The target is a bacterial DUF5615 domain-containing protein.

Target sequence, possibly one domain of the protein: MNFLADENIDRQIVETLRDQGNNVIYIPEINPGINDEKVLEIAKENKAILITSDKDFGELVFRRKLISTGVILIRLHGYSTKRKQIIISDFLSNHSSEIENSFSVITKDNIRIRYRID

Starting nanobody, numbered sequentially along the chain: QVQLQESGGGLVQPGGSLRLSCAASGTSISLYDLGWYRQAPGKERELVASIYKDGSIKYAESVEGRFTISRDNVKNTLYLQMNSLKPEDTAMYYCRDRSGPSWGQGTQVTVSS

The two are predicted to dock like this:
Amino acid sequence: MNFLADENIDRQIVETLRDQGNNVIYIPEINPGINDEKVLEIAKENKAILITSDKDFGELVFRRKLISTGVILIRLHGYSTKRKQIIISDFLSNHSSEIENSFSVITKDNIRIRYRID
Amino acid sequence: QVQLQESGGGLVQPGGSLRLSCAASGTSISLYDLGWYRQAPGKERELVASIYKDGSIKYAESVEGRFTISRDNVKNTLYLQMNSLKPEDTAMYYCRDRSGPSWGQGTQVTVSS
Repeated sequence: MNFLADENIDRQIVETLRDQGNNVIYIPEINPGINDEKVLEIAKENKAILITSDKDFGELVFRRKLISTGVILIRLHGYSTKRKQIIISDFLSNHSSEIENSFSVITKDNIRIRYRID
Repeated sequence: QVQLQESGGGLVQPGGSLRLSCAASGTSISLYDLGWYRQAPGKERELVASIYKDGSIKYAESVEGRFTISRDNVKNTLYLQMNSLKPEDTAMYYCRDRSGPSWGQGTQVTVSS
């Protein structure tokens, strides 16, 4: 599965996804400091699901249908990196068939998935 | 981009050894973070071992102490030495650029008495 992680995603989360055999484009490894327009361009070109911790960006991308693949918004501020890795790993193990064309929000309290990007 | 080709799989008895090879072309393997992955029938792909550009190495817990990842920059080849093989090591094995999108054909390892 193809993901694009923007610069506010911990590298350790990217490594966890890669350990699971996913393709992850990590913005700091390509060109740190690129703007959101370029991030979206790369996501489209690679048919990648956007992973971000920026609520406003994630909601905008999904609401305006700026990519066709999906958005994962990570809202786990205050958790250790190890705790975040466990939560993200469990999420993908349990929901991998549901994240295409969806807006997924992962919080300390729950996981919400809104289907169908029309 | 680096192109990778797996070989060296086969049938082996429990307790046996195999060495897998991953021949690289197009560029030097020393420029890449590389990994061996495996997929058993009916299971998800999992990481087996990684070797990073800086030479650091990571193993899955299930293979640590039995498997050794290495690279030969002269032959431009990544290796996986597999000792003390168990039936649960039976899988298709793949070598891969960890940051890249592509999967090869793999090489089959079967551990059976």

All structures and outcomes here come from computational prediction, and none is measured in an experiment.

The first candidate carries R98E in the binder's CDR3, and its predicted binding is weaker than that of the starting sequence. The original arginine forms salt bridges with E15 and D19 on a target helix. Glutamate would bring a negative charge to these acidic residues, so repulsion is a likely cause, although the candidate has no reliable pose in which to check this. The starting design remains the parent sequence.

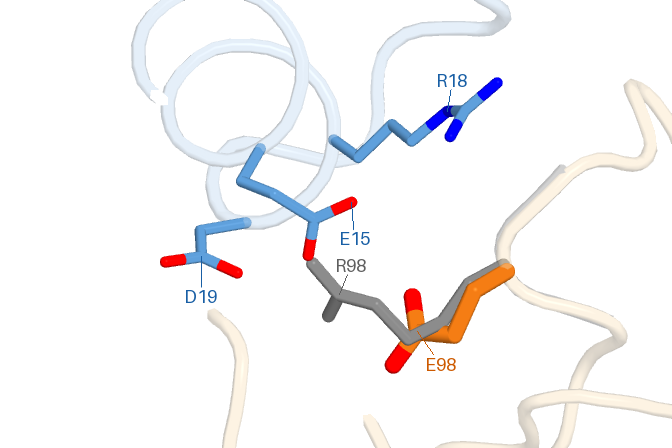
R98E is overlaid on the parent's pose near target E15, R18 and D19, with the old side chain in gray, the new one in orange and target residues in blue. The close-ups each come from a single predicted structure, whose polar contacts are dashed; the description keeps to bonds found in a majority of the models.

At the next CDR3 position, S99V leaves predicted binding essentially unchanged. Serine only grazes target R18, N23, V24 and E29, and valine stays marginally in touch with all but E29. Binder R96 gains a hydrogen bond to target N23, without evident benefit. Neither short side chain engages this surface firmly, and the replacement is not kept.

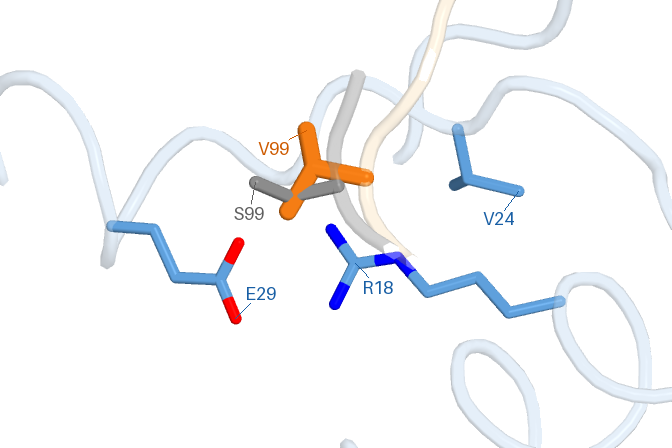
S99V is shown with target R18, V24 and E29.

S99R, at the same position, gives stronger predicted binding. Where serine makes only glancing contact, the longer arginine packs against target E29 and forms a salt bridge with it. This pairing apparently outweighs the nearby positive charges of target R11 and R18. The candidate becomes the parent sequence.

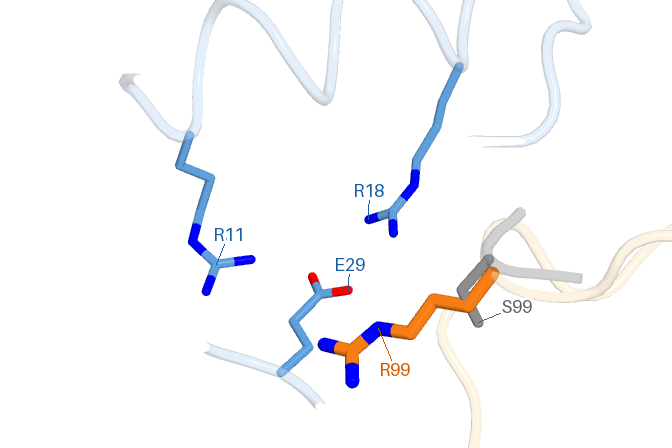
S99R is shown with target R11, R18 and E29.

When that arginine undergoes the replacement R99Q, predicted binding is weaker. Neutral glutamine avoids the like charges and packs against target R18, but it gives up both the salt bridge and the packing with E29. This supports the inference that pairing with E29 is worth the repulsion, and R99 stays.

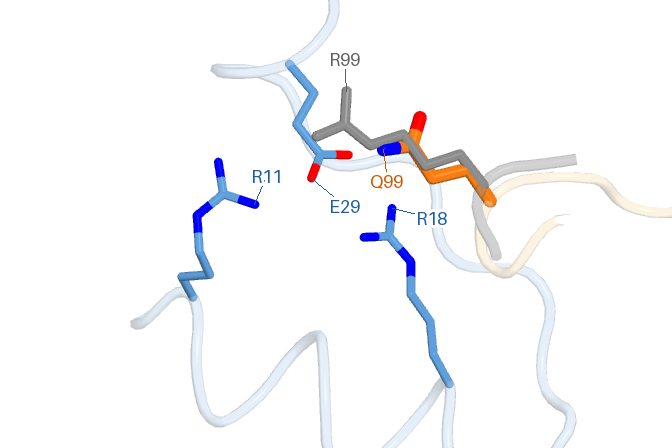
R99Q is shown with target R11, R18 and E29.

The replacement R96K, also in CDR3, makes predicted binding stronger. Arginine merely brushes target G21, N22 and N23, whereas lysine donates a hydrogen bond to N23. Backbone hydrogen bonds also appear between binder R98 and target R18, and between binder P101 and target N23. Since a bond from position 96 to N23 brings no gain in the S99V candidate, the benefit may lie in better seating of the whole loop. K96 joins R99 in the parent sequence.

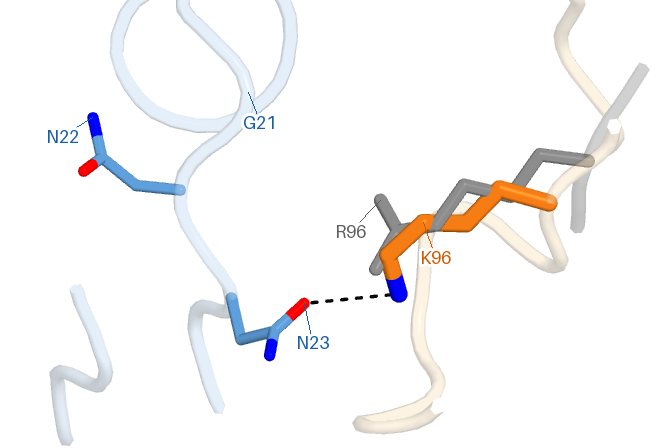
R96K is shown with target G21, N22 and N23.

With R98H, predicted binding is much weaker. In the parent, R98 forms salt bridges with target E15 and D19, a hydrogen bond to the E15 backbone and a backbone hydrogen bond to R18. Histidine is shorter and mostly uncharged at neutral pH, so it probably cannot sustain this network. The candidate cannot be placed confidently on the target and is discarded.

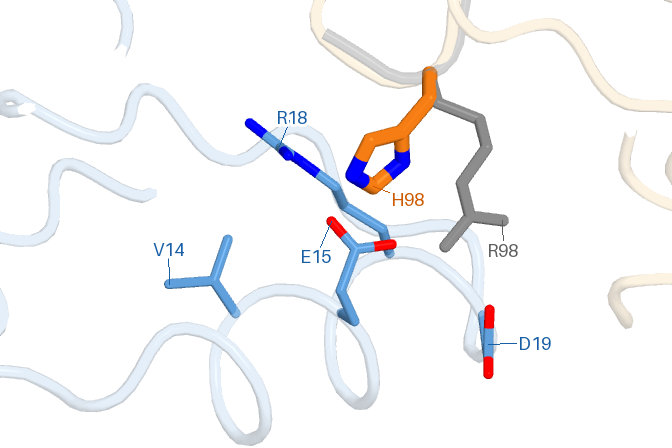
R98H is overlaid on the parent's pose near target V14, E15, R18 and D19.

In CDR2, K58H makes no appreciable difference to predicted binding. The lysine's salt bridge with target D19 disappears, and histidine finds no consistent partner. That bridge therefore seems dispensable, perhaps because binder R98 also pairs with D19. The parent sequence keeps K58.

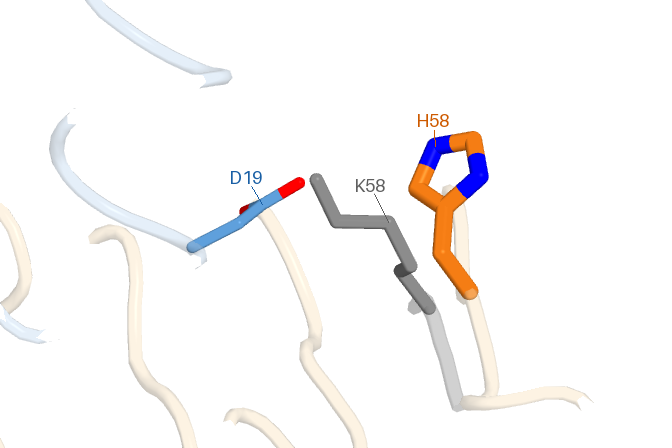
K58H is shown with target D19.

Predicted binding is weaker for the CDR3 replacement G100R. Glycine and arginine alike make only slight contact with target N23. Elsewhere, binder P101 gains packing against N23, while framework Y37 loses its packing against target D19. The contacts at position 100 do not explain the result, though the loop may depend on glycine's backbone freedom. G100 is retained.

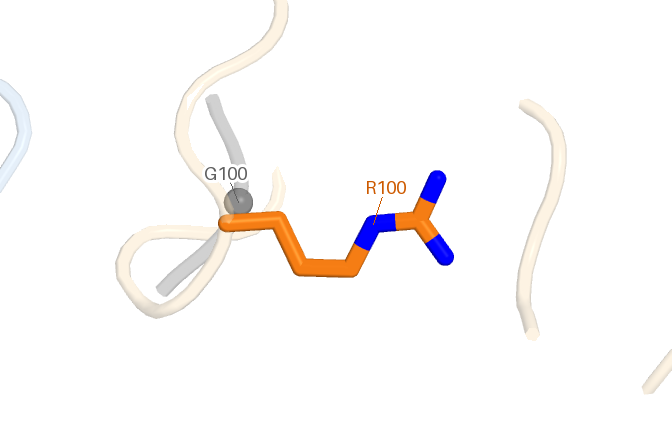
G100R is shown, with no target residue close enough to be drawn.

R98G yields much weaker predicted binding. Glycine removes the side chain that pairs with target E15 and D19, and no dependable pose emerges. Because this replacement introduces neither bulk nor an opposing charge, the loss of arginine's own interactions is a plausible cause, possibly along with a looser loop. The parent sequence is unchanged.

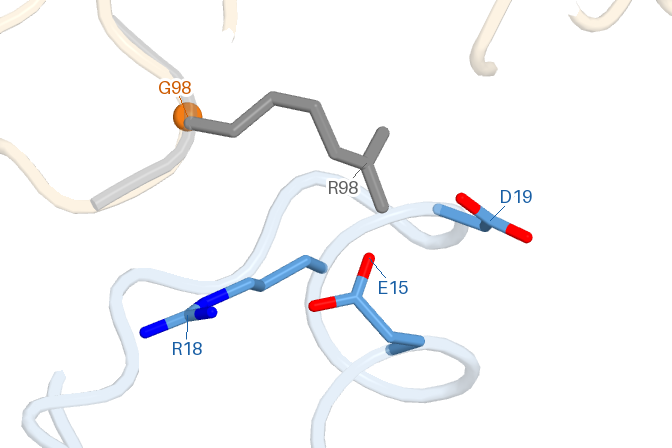
R98G is overlaid on the parent's pose near target E15, R18 and D19.

For G100F, predicted binding is far weaker than the parent's. Like glycine, phenylalanine hardly meets target N23. Binder R98 gains packing against target R18, as does binder P101 against target N23 and I25, while binder Y37 again loses its packing on D19. The added contacts do not compensate. Together with G100R, this suggests that a large side chain here disturbs the loop, and the candidate is set aside.

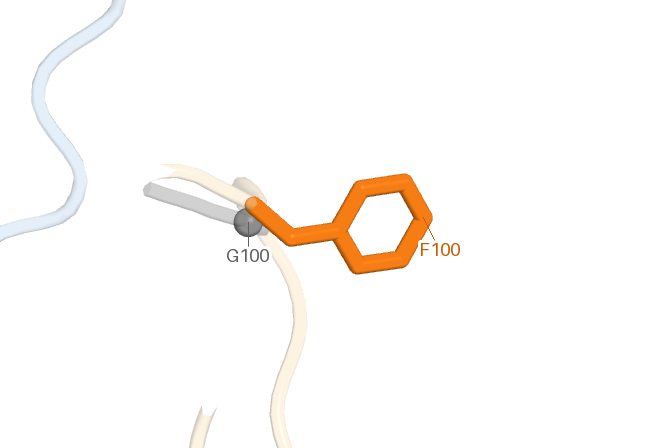
G100F is shown without target residues, none being near enough to draw.

The candidate bearing R98T has much weaker predicted binding. Threonine can form hydrogen bonds, but it lacks the reach and charge that let arginine bridge target E15 and D19. Its pose is uncertain, so this explanation rests on the parent's contacts. R98 remains in place.

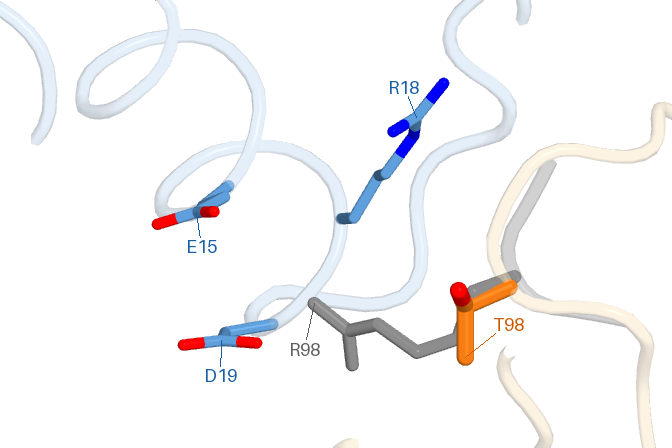
R98T is shown with target E15, R18 and D19.

Under R98N, predicted binding is also far weaker. Asparagine's short, neutral amide cannot reproduce the salt bridges with target E15 and D19, and again no trustworthy pose results. Polarity alone appears insufficient at this acidic patch, and the replacement is dropped.

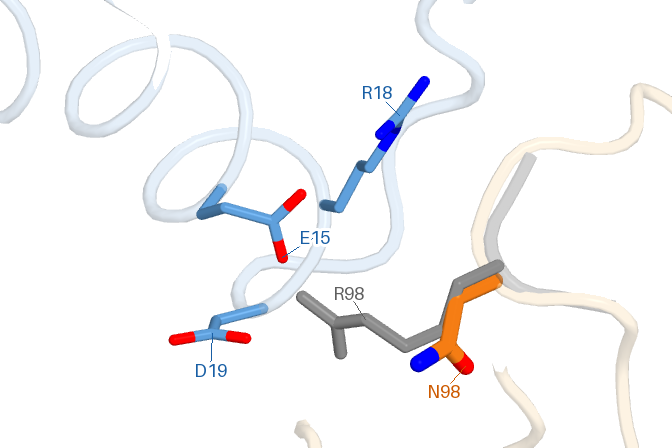
R98N is overlaid on the parent's pose near target E15, R18 and D19.

R99H leads to weaker predicted binding. Histidine keeps the parent's packing against target R18, but a hydrogen bond takes the place of the salt bridge and packing with E29. Binder K58 gains a salt bridge with target E15, which does not offset the change. As with glutamine, a largely neutral side chain seems a poorer partner for E29, so the parent keeps arginine.

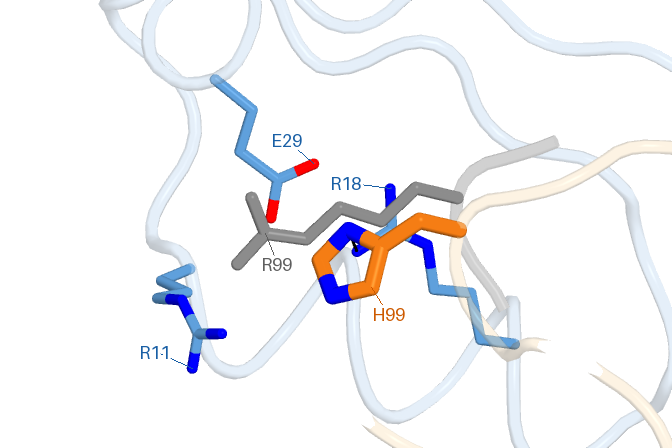
R99H is shown with target R11, R18 and E29.

With the CDR3 replacement P101I, predicted binding is stronger. Isoleucine preserves proline's backbone hydrogen bond to target N23 and adds packing against N23, I25 and N46. Framework W103 also gains a hydrogen bond to target N23. The branched hydrophobic side chain probably covers the strand surface around I25 better than the compact proline ring does. The parent sequence now carries K96, R99 and I101.

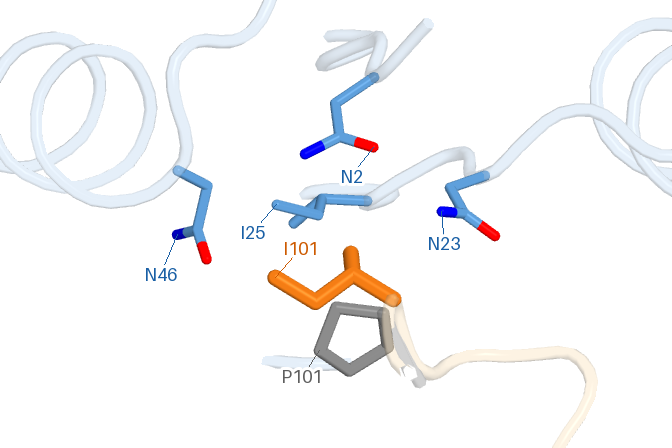
P101I is shown with target N2, N23, I25 and N46.

Against this parent, R99Y gives much weaker predicted binding. Tyrosine still packs against target E29, but the salt bridge is gone, as is the packing against R18. Contact with E29 is apparently not enough without a positive charge, and the rigid ring may also fit poorly. The candidate is not carried forward.

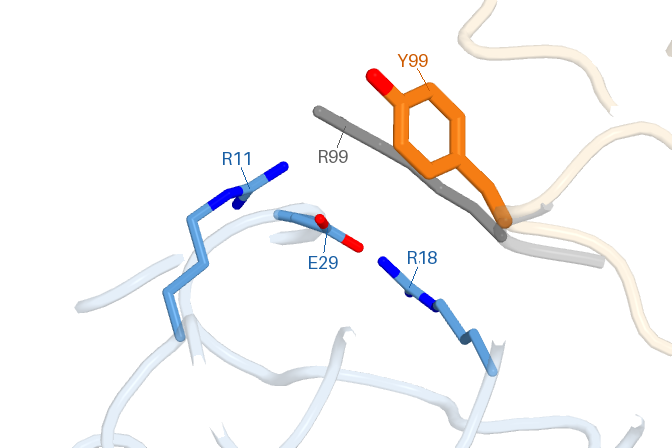
R99Y is shown with target R11, R18 and E29.

Predicted binding is far weaker with K96G. The lysine's hydrogen bond to target N23 is lost, and glycine makes no lasting contact. Binder I101 also leaves target N23, I25 and N46 and packs against G21 instead, while binder K58 gains a salt bridge with target E15. This shift suggests that K96 helps hold CDR3 where I101 can reach the strand. The parent sequence stands.

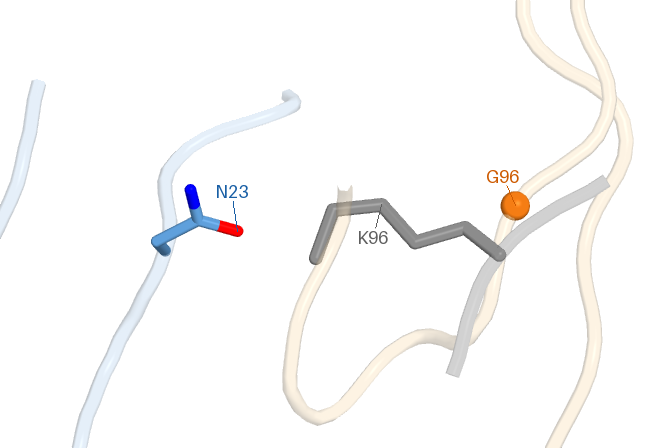
K96G is shown with target N23.

The best design combines R96K, S99R and P101I, and it has a confidently modelled interface and much stronger predicted binding than the starting nanobody.

Final sequence: QVQLQESGGGLVQPGGSLRLSCAASGTSISLYDLGWYRQAPGKERELVASIYKDGSIKYAESVEGRFTISRDNVKNTLYLQMNSLKPEDTAMYYCKDRRGISWGQGTQVTVSS

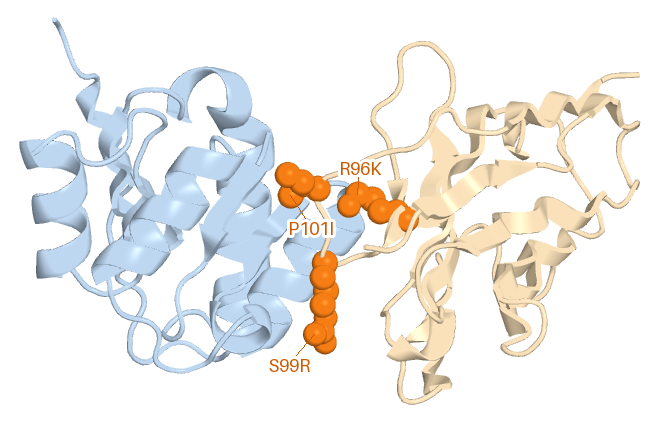
The final complex is shown with the target in pale blue, the binder in pale orange and the side chains that differ from the start as orange spheres.

The predictions favor a binder whose CDR3 meets the target's acidic residues with long, positively charged side chains and fits closely against the strand around N23 and I25. Arginine at binder position 98 pairs with target E15 and D19, and none of the replacements tried there preserves predicted binding. Arginine at 99 pairs with target E29 despite the neighboring R11 and R18. Lysine at 96 hydrogen-bonds to target N23, hydrophobic isoleucine at 101 packs against N23, I25 and N46, and glycine is preferred at 100.

Outside CDR3, binder Y37 hydrogen-bonds to the target's R18 backbone, L47 contacts target D19 through backbone bonding and packing, Y52 hydrogen-bonds to target E15, and W103 engages target G21 and N23. These positions are not varied, so their side-chain preferences are unknown, while binder position 58 tolerates histidine in place of lysine. The predictions disfavor acidic or neutral residues at 98, neutral residues at 99, bulky side chains at 100 and removal of the side chain at 96.